# Minibinder variants against a flavin reductase like domain-containing protein

The target was a flavin reductase like domain-containing protein from Devosiaceae.

Target sequence: MSQVGFSVTIVATDGVAGRDGMAVSSMSSVSADGPKPTLLICLNERSRVTPKLLANAQFSVNLLANGDEPIADLFAGRCGGVAETWFDRERWTPGAALDVPVLAPTLASFECSVLQTHFIGTHHLVVGAVEAVHASLFGAPLLHAQRRYQSLAS

Starting binder sequence: MSLESFMFVFDGDNVVKMYPEDASKEELRQQLRFMKRLKRNYKRVVRNGRQKNTVVMYLYDYETGEELPPERSLRVYNAIIRFLERRLRQ

Folding the sequences together gives this model.
Amino acid sequence: MSQVGFSVTIVATDGVAGRDGMAVSSMSSVSADGPKPTLLICLNERSRVTPKLLANAQFSVNLLANGDEPIADLFAGRCGGVAETWFDRERWTPGAALDVPVLAPTLASFECSVLQTHFIGTHHLVVGAVEAVHASLFGAPLLHAQRRYQSLAS
Amino acid sequence: MSLESFMFVFDGDNVVKMYPEDASKEELRQQLRFMKRLKRNYKRVVRNGRQKNTVVMYLYDYETGEELPPERSLRVYNAIIRFLERRLRQ
Repeated sequence: MSQVGFSVTIVATDGVAGRDGMAVSSMSSVSADGPKPTLLICLNERSRVTPKLLANAQFSVNLLANGDEPIADLFAGRCGGVAETWFDRERWTPGAALDVPVLAPTLASFECSVLQTHFIGTHHLVVGAVEAVHASLFGAPLLHAQRRYQSLAS
Repeated sequence: MSLESFMFVFDGDNVVKMYPEDASKEELRQQLRFMKRLKRNYKRVVRNGRQKNTVVMYLYDYETGEELPPERSLRVYNAIIRFLERRLRQ
């Protein structure tokens, strides 16, 4: 069975320290057993988004669907420009639970409040409490396209 | 097990496949509990508006980009729950 491959994940924040976002490649599991599900992201201390996310204490995690490669490139910094201009209003909306940018529709997006942080080495491990989930439905006619995406990503 | 590791494939309003196909019984039970909680929370929000400490899952039609209306969303929740219950009986 092929594993769902790792697509680019966009972490975004807004709040008192302003709006920013970045592409990340690391994502850990969400626990569903507590009062709120949790997830874990890992942020480099030198990343532009990190101090803003920590100060805002809220963020979104946006799992990109097949076909969103231009958004991945933009948030990876490969296209230049300033991050404030990357949040196209036709693709990004304020969250339902938190005032964070949410990319919908995409594969899935999570609105998170910061629950804990831990500084280890050169990275902050940020545990988020999930406040809302945005999930997209794919039909059976799209099954072949989605499976190809899953088997090619790594 | 994380939420992003489960994917449900639909034909109309019915789930026809799930990934990972080899999820353990415990993983399936956890997902089922979570989906039931999300459905309950969704019904509450639709009826009463958003409340503190209520995690809601909003569902979208990927092709149109539009959020599903409540009747369709409930059918999707029910389809996922039924699929998981069937898998747990196998």

All structures and binding outcomes here were predicted from modelled interfaces, not measured.

## Binder strands 2 and 4 and the loop at position 55

The change M7G, in the binder's second strand, ranked about level with the starting design, which remained the baseline. Met7 had rested against target Leu107 and Gln150, whereas glycine only grazed target Leu143 and His144. The methionine's packing therefore seemed to contribute little.

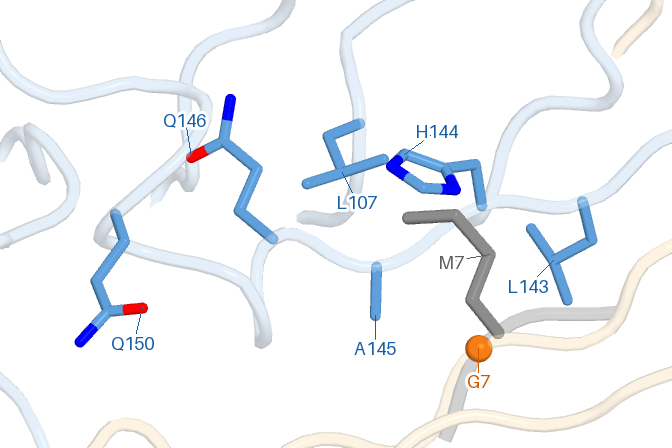
M7G near target Leu107, Leu143, His144 and Gln150, with the old side chain in gray, the new residue in orange and the target in blue. Throughout, dashed lines are the polar contacts of just the one model drawn; some don't hold up in repeat predictions, and the text doesn't count them.

V55K, in the loop leading into strand 4, gave a far poorer predicted binder. Binder Val55 had packed against target Lys36 and Pro37, but the lysine variant could not be placed reliably on the target. A long, positively charged side chain may have been ill suited to a nonpolar contact beside another lysine.

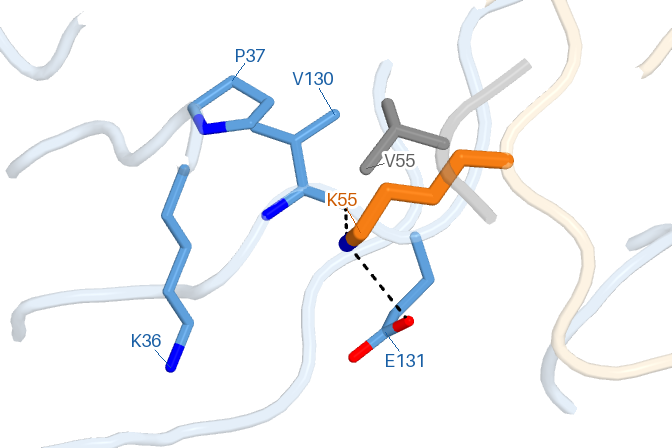
V55K with target Lys36, Pro37, Val130 and Glu131.

With Y58F, in strand 4, the design ranked worse. Like the tyrosine, phenylalanine lay against target Ala96 and His134 and made backbone hydrogen bonds with target Val133 and Ala135. Binder Tyr60 even gained a contact with target Ser136, so the contacts did not explain the cost of removing the hydroxyl.

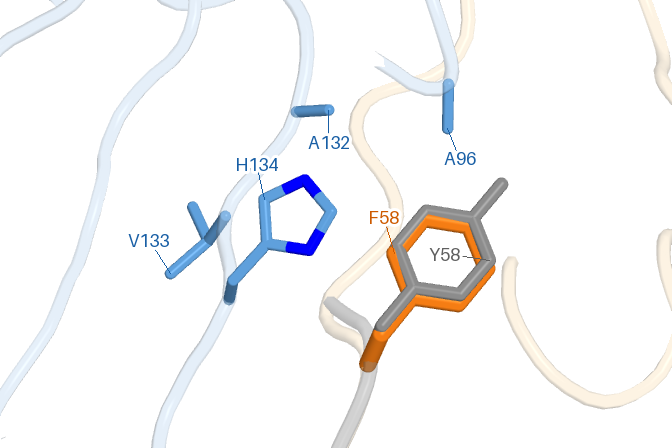
Y58F beside target Ala96, Ala132, Val133 and His134.

When M57W and L59R were combined in strand 4, the modelled interface deteriorated sharply. Binder Met57 had packed against target Val133 and Ala135, and binder Leu59 had brushed target Ala135 and Leu137. The variant had no dependable binding arrangement. Either a bulky ring or a charge could have disturbed this nonpolar stretch, but their effects were not separated.

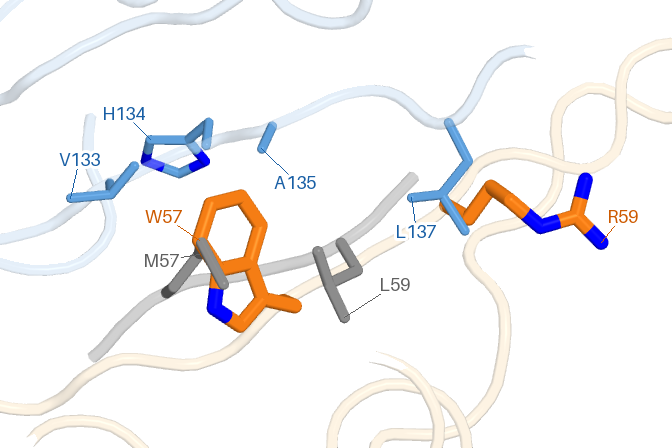
M57W and L59R laid onto the earlier design's pose, with target Val133, His134, Ala135 and Leu137.

The V55D variant was predicted to bind far more weakly. The model gave no trustworthy placement, and thus nothing to replace valine's contacts with target Lys36 and Pro37. Since both signs of charge had now fared badly, lost nonpolar packing was a likelier cause than repulsion from the target lysine alone.

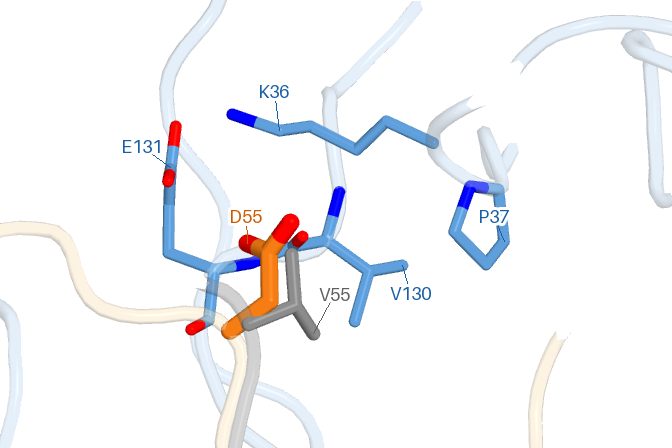
V55D with target Lys36, Pro37, Val130 and Glu131.

V55S, which put a small, neutral side chain in the same place, ranked far worse. Serine kept the contact with target Pro37 and hydrogen-bonded to the backbone of target Val130. However, it no longer reached target Lys36, and binder Tyr60 lost its packing against target Ala104. The hydrogen bond apparently could not make up for valine's hydrocarbon surface, and the starting design was still the baseline.

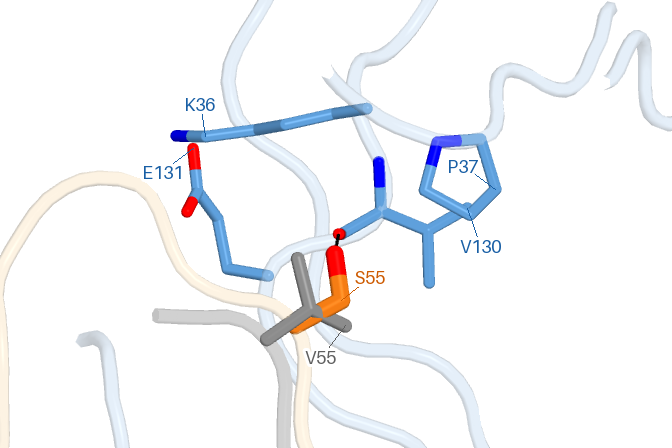
V55S among target Lys36, Pro37, Val130 and Glu131.

## Binder helix 1, strand 4 and the loops

F34L, in the binder's first helix, produced a better predicted binder and became the baseline. Phenylalanine had leaned on target Pro37, whereas leucine met target Ala32, and the binder shifted on the target. The smaller, still hydrophobic side chain may have let the helix sit more comfortably against this target loop.

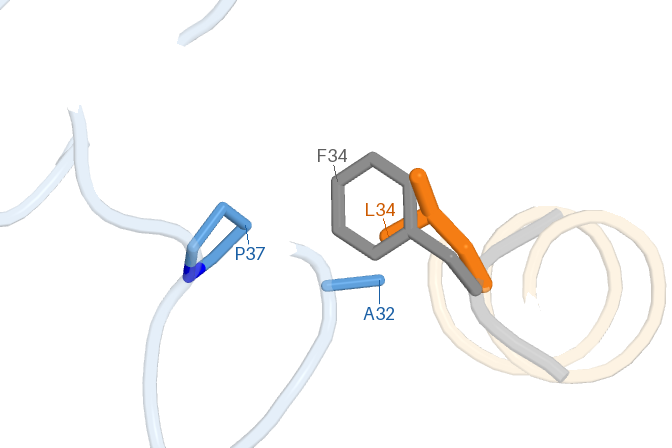
F34L with target Ala32 and Pro37.

Adding E4N, in a loop near the binder's N-terminus, together with M57W in strand 4 made the design rank far worse. Binder Glu4 had lacked a stable contact, and asparagine only skimmed target Ser29. Tryptophan kept methionine's partners, target Val133 and Ala135, although the binder moved. Both variants containing Trp57 had fared badly, which cast suspicion on its bulk, but neither tested it alone.

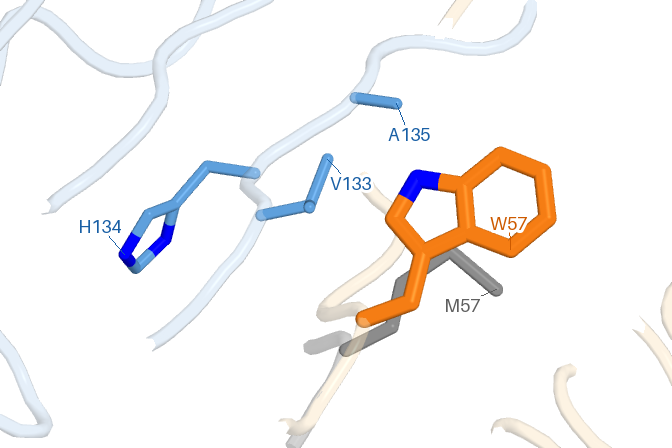
M57W against target Val133, His134 and Ala135.

The reversion L34F, paired with Y62L in the loop after strand 4, was predicted to bind much more weakly. Binder residue 34 returned from target Ala32 to Pro37. Binder Tyr62 had nestled among target Ala65, Pro105, Thr106, Ser136 and Phe138, with a backbone hydrogen bond to Leu137. Of these, leucine retained only Pro105 and Ser136.

In the altered pose, binder Leu3, Arg37 and Tyr60 gained contacts with target Phe110, Pro35 and Pro105, respectively, without offsetting the loss. Removing the broad aromatic ring plausibly mattered, although the variant also undid a favorable change.

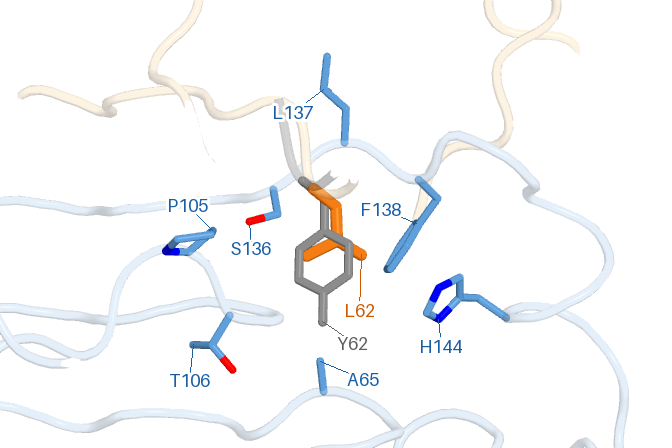
Y62L among target Ala65, Pro105, Thr106, Ser136, Leu137 and Phe138.

With V55M, the modelled interface deteriorated. In the Leu34 baseline, binder Val55 touched target Lys36, Pro37 and Glu131. Methionine exchanged target Lys36 for Val130, the pose moved, and binder Phe10 lost contact with target Leu137. Hydrophobicity alone thus seemed insufficient, suggesting that valine's short, branched shape also counted.

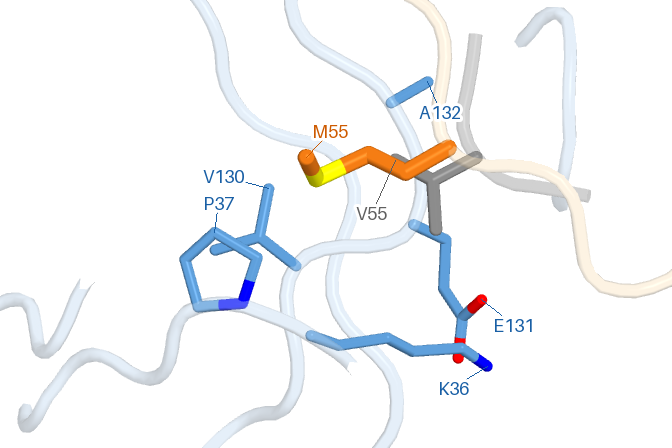
V55M with target Lys36, Pro37, Val130, Glu131 and Ala132.

A variant joining V55E to D61I, at the end of strand 4, was a far poorer predicted binder. Binder Asp61 had made only glancing contact with target Leu137, while Val55 had packed against the target. No reliable pose emerged for the new residues. The result agreed with the earlier charged replacements at position 55, although D61I may have contributed.

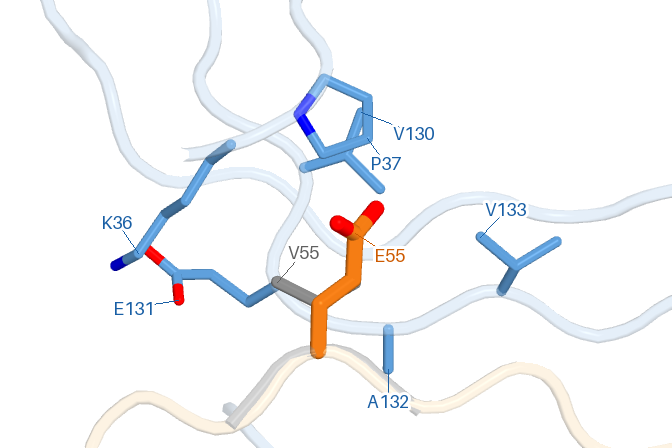
V55E laid onto the earlier design's pose, near target Lys36, Pro37, Val130 and Glu131.

## The binder's N-terminus, loops, strand 4 and helix 1

L3S, in the first strand, ranked worse than the Leu34 baseline. Leucine had lightly touched target Met27 and Ser29, and serine found no consistent partner. The binder shifted, and its Met57 lost contact with target Ala135, so the cost may have arisen indirectly through positioning.

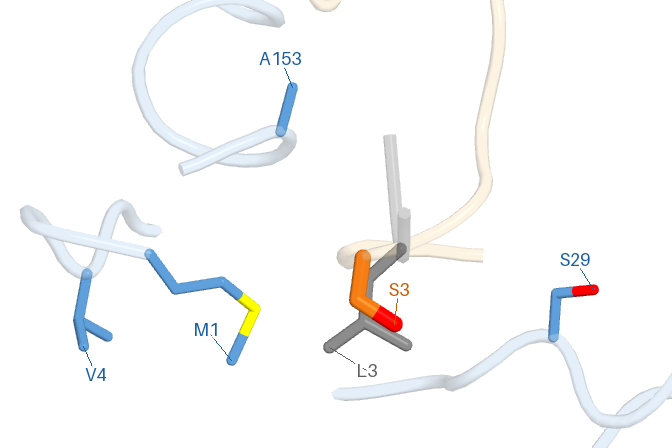
L3S with target Met1, Val4, Ser29 and Ala153.

Together, the loop changes R50Y and V55Y were predicted to weaken binding greatly. Binder Arg50 had just reached target Ala96 and Ala97, and its replacement packed against Ala97. Binder Tyr55 kept target Pro37 but traded Lys36 and Glu131 for Val130 and Val133. The pose changed, and binder Asn53 gained a hydrogen bond to target Lys36. Despite these new contacts, a ring may have been too large for position 55, though neither change was isolated.

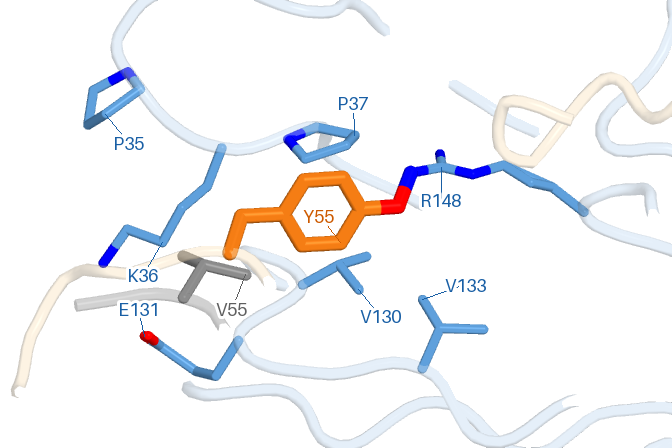
V55Y near target Lys36, Pro37, Val130, Glu131 and Val133.

V56W, in strand 4, yielded a poorer predicted binder. Both residues engaged target Val133 only through backbone hydrogen bonding, so the larger side chain added no packing of its own. As the binder moved, its Leu34 gained target Pro37, but its Val55 lost target Lys36 and its Tyr60 lost target Ala104. The penalty was probably indirect, and the baseline still carried F34L alone.

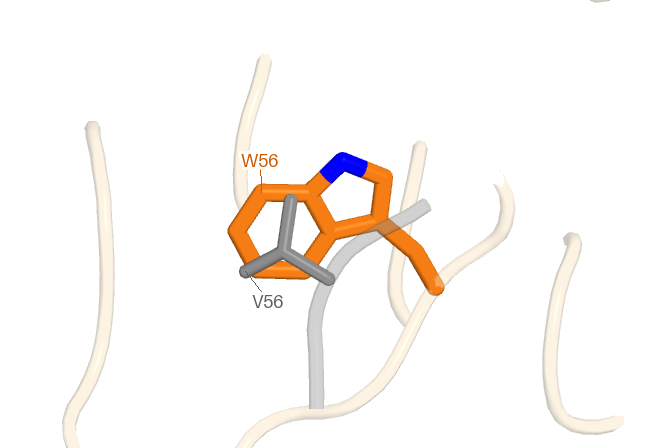
V56W, with no target residue close enough to be drawn.

With E4F in the N-terminal loop and Q30S in helix 1, the modelled interface improved, and both changes were kept. Where binder Glu4 had no lasting contact, phenylalanine packed against target Pro37, Phe110 and Val130. Binder Gln30 had only grazed target Ala32 and Asp33, whereas serine hydrogen-bonded to Asp33. The pose adjusted, bringing binder Met1 against target Ala135. Covering a hydrophobic patch and adding a polar bond could each have helped, but their shares remained unknown.

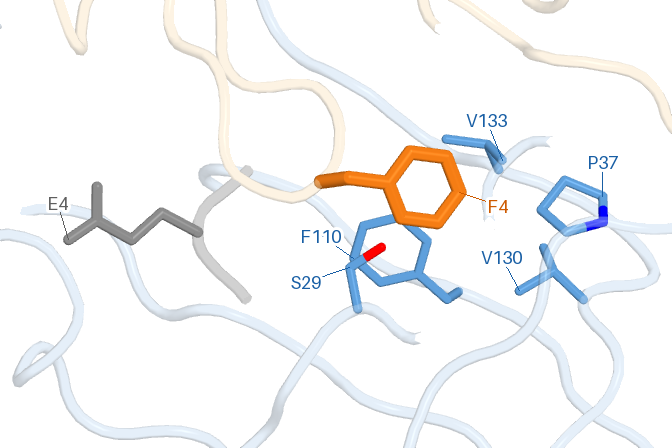
E4F with the old binder laid onto the new pose, near target Pro37, Phe110 and Val130.

## The complete interface

The best design overall carried E4F, Q30S and F34L. It ranked far better than the start, and its interface was predicted with confidence.

Final binder sequence: MSLFSFMFVFDGDNVVKMYPEDASKEELRSQLRLMKRLKRNYKRVVRNGRQKNTVVMYLYDYETGEELPPERSLRVYNAIIRFLERRLRQ

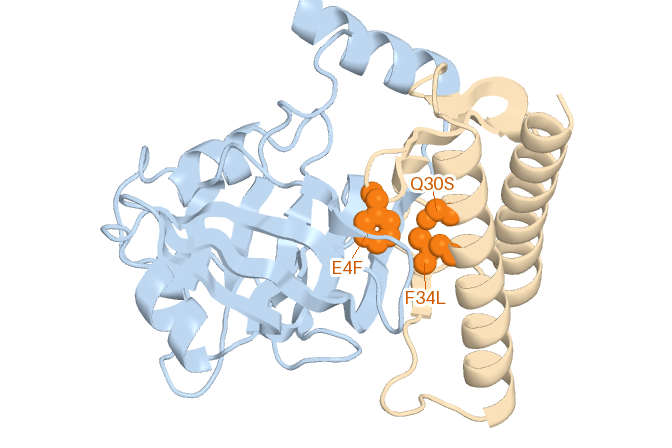
The whole final complex, with the target in pale blue, the binder in pale orange and the side chains that differ from the start as orange spheres.

The predictions favored a binder that paired its fourth strand with the target's Val133–Leu137 strand, through backbone hydrogen bonds from binder Val56, Tyr58, Tyr60 and the adjoining Tyr62. The clearest side-chain preference was for compact, nonpolar valine at binder position 55, against target Lys36 and Pro37. Tyrosine was preferred to phenylalanine at binder position 58, and leucine to serine at position 3. Support for binder Met57 and the widely packed Tyr62 came only from combined changes.

Beyond that strand, the models favored leucine over phenylalanine at binder position 34, next to target Ala32. They also favored, as a pair, an aromatic residue at position 4 over target Pro37, Phe110 and Val130 and a small hydrogen-bond donor at position 30 facing target Asp33. Binder position 7 tolerated losing its side chain. The changes to avoid, according to these predictions, were charged, polar or larger residues at binder position 55, tryptophan at 56 and, less certainly, added bulk at 57 or a smaller side chain at 62.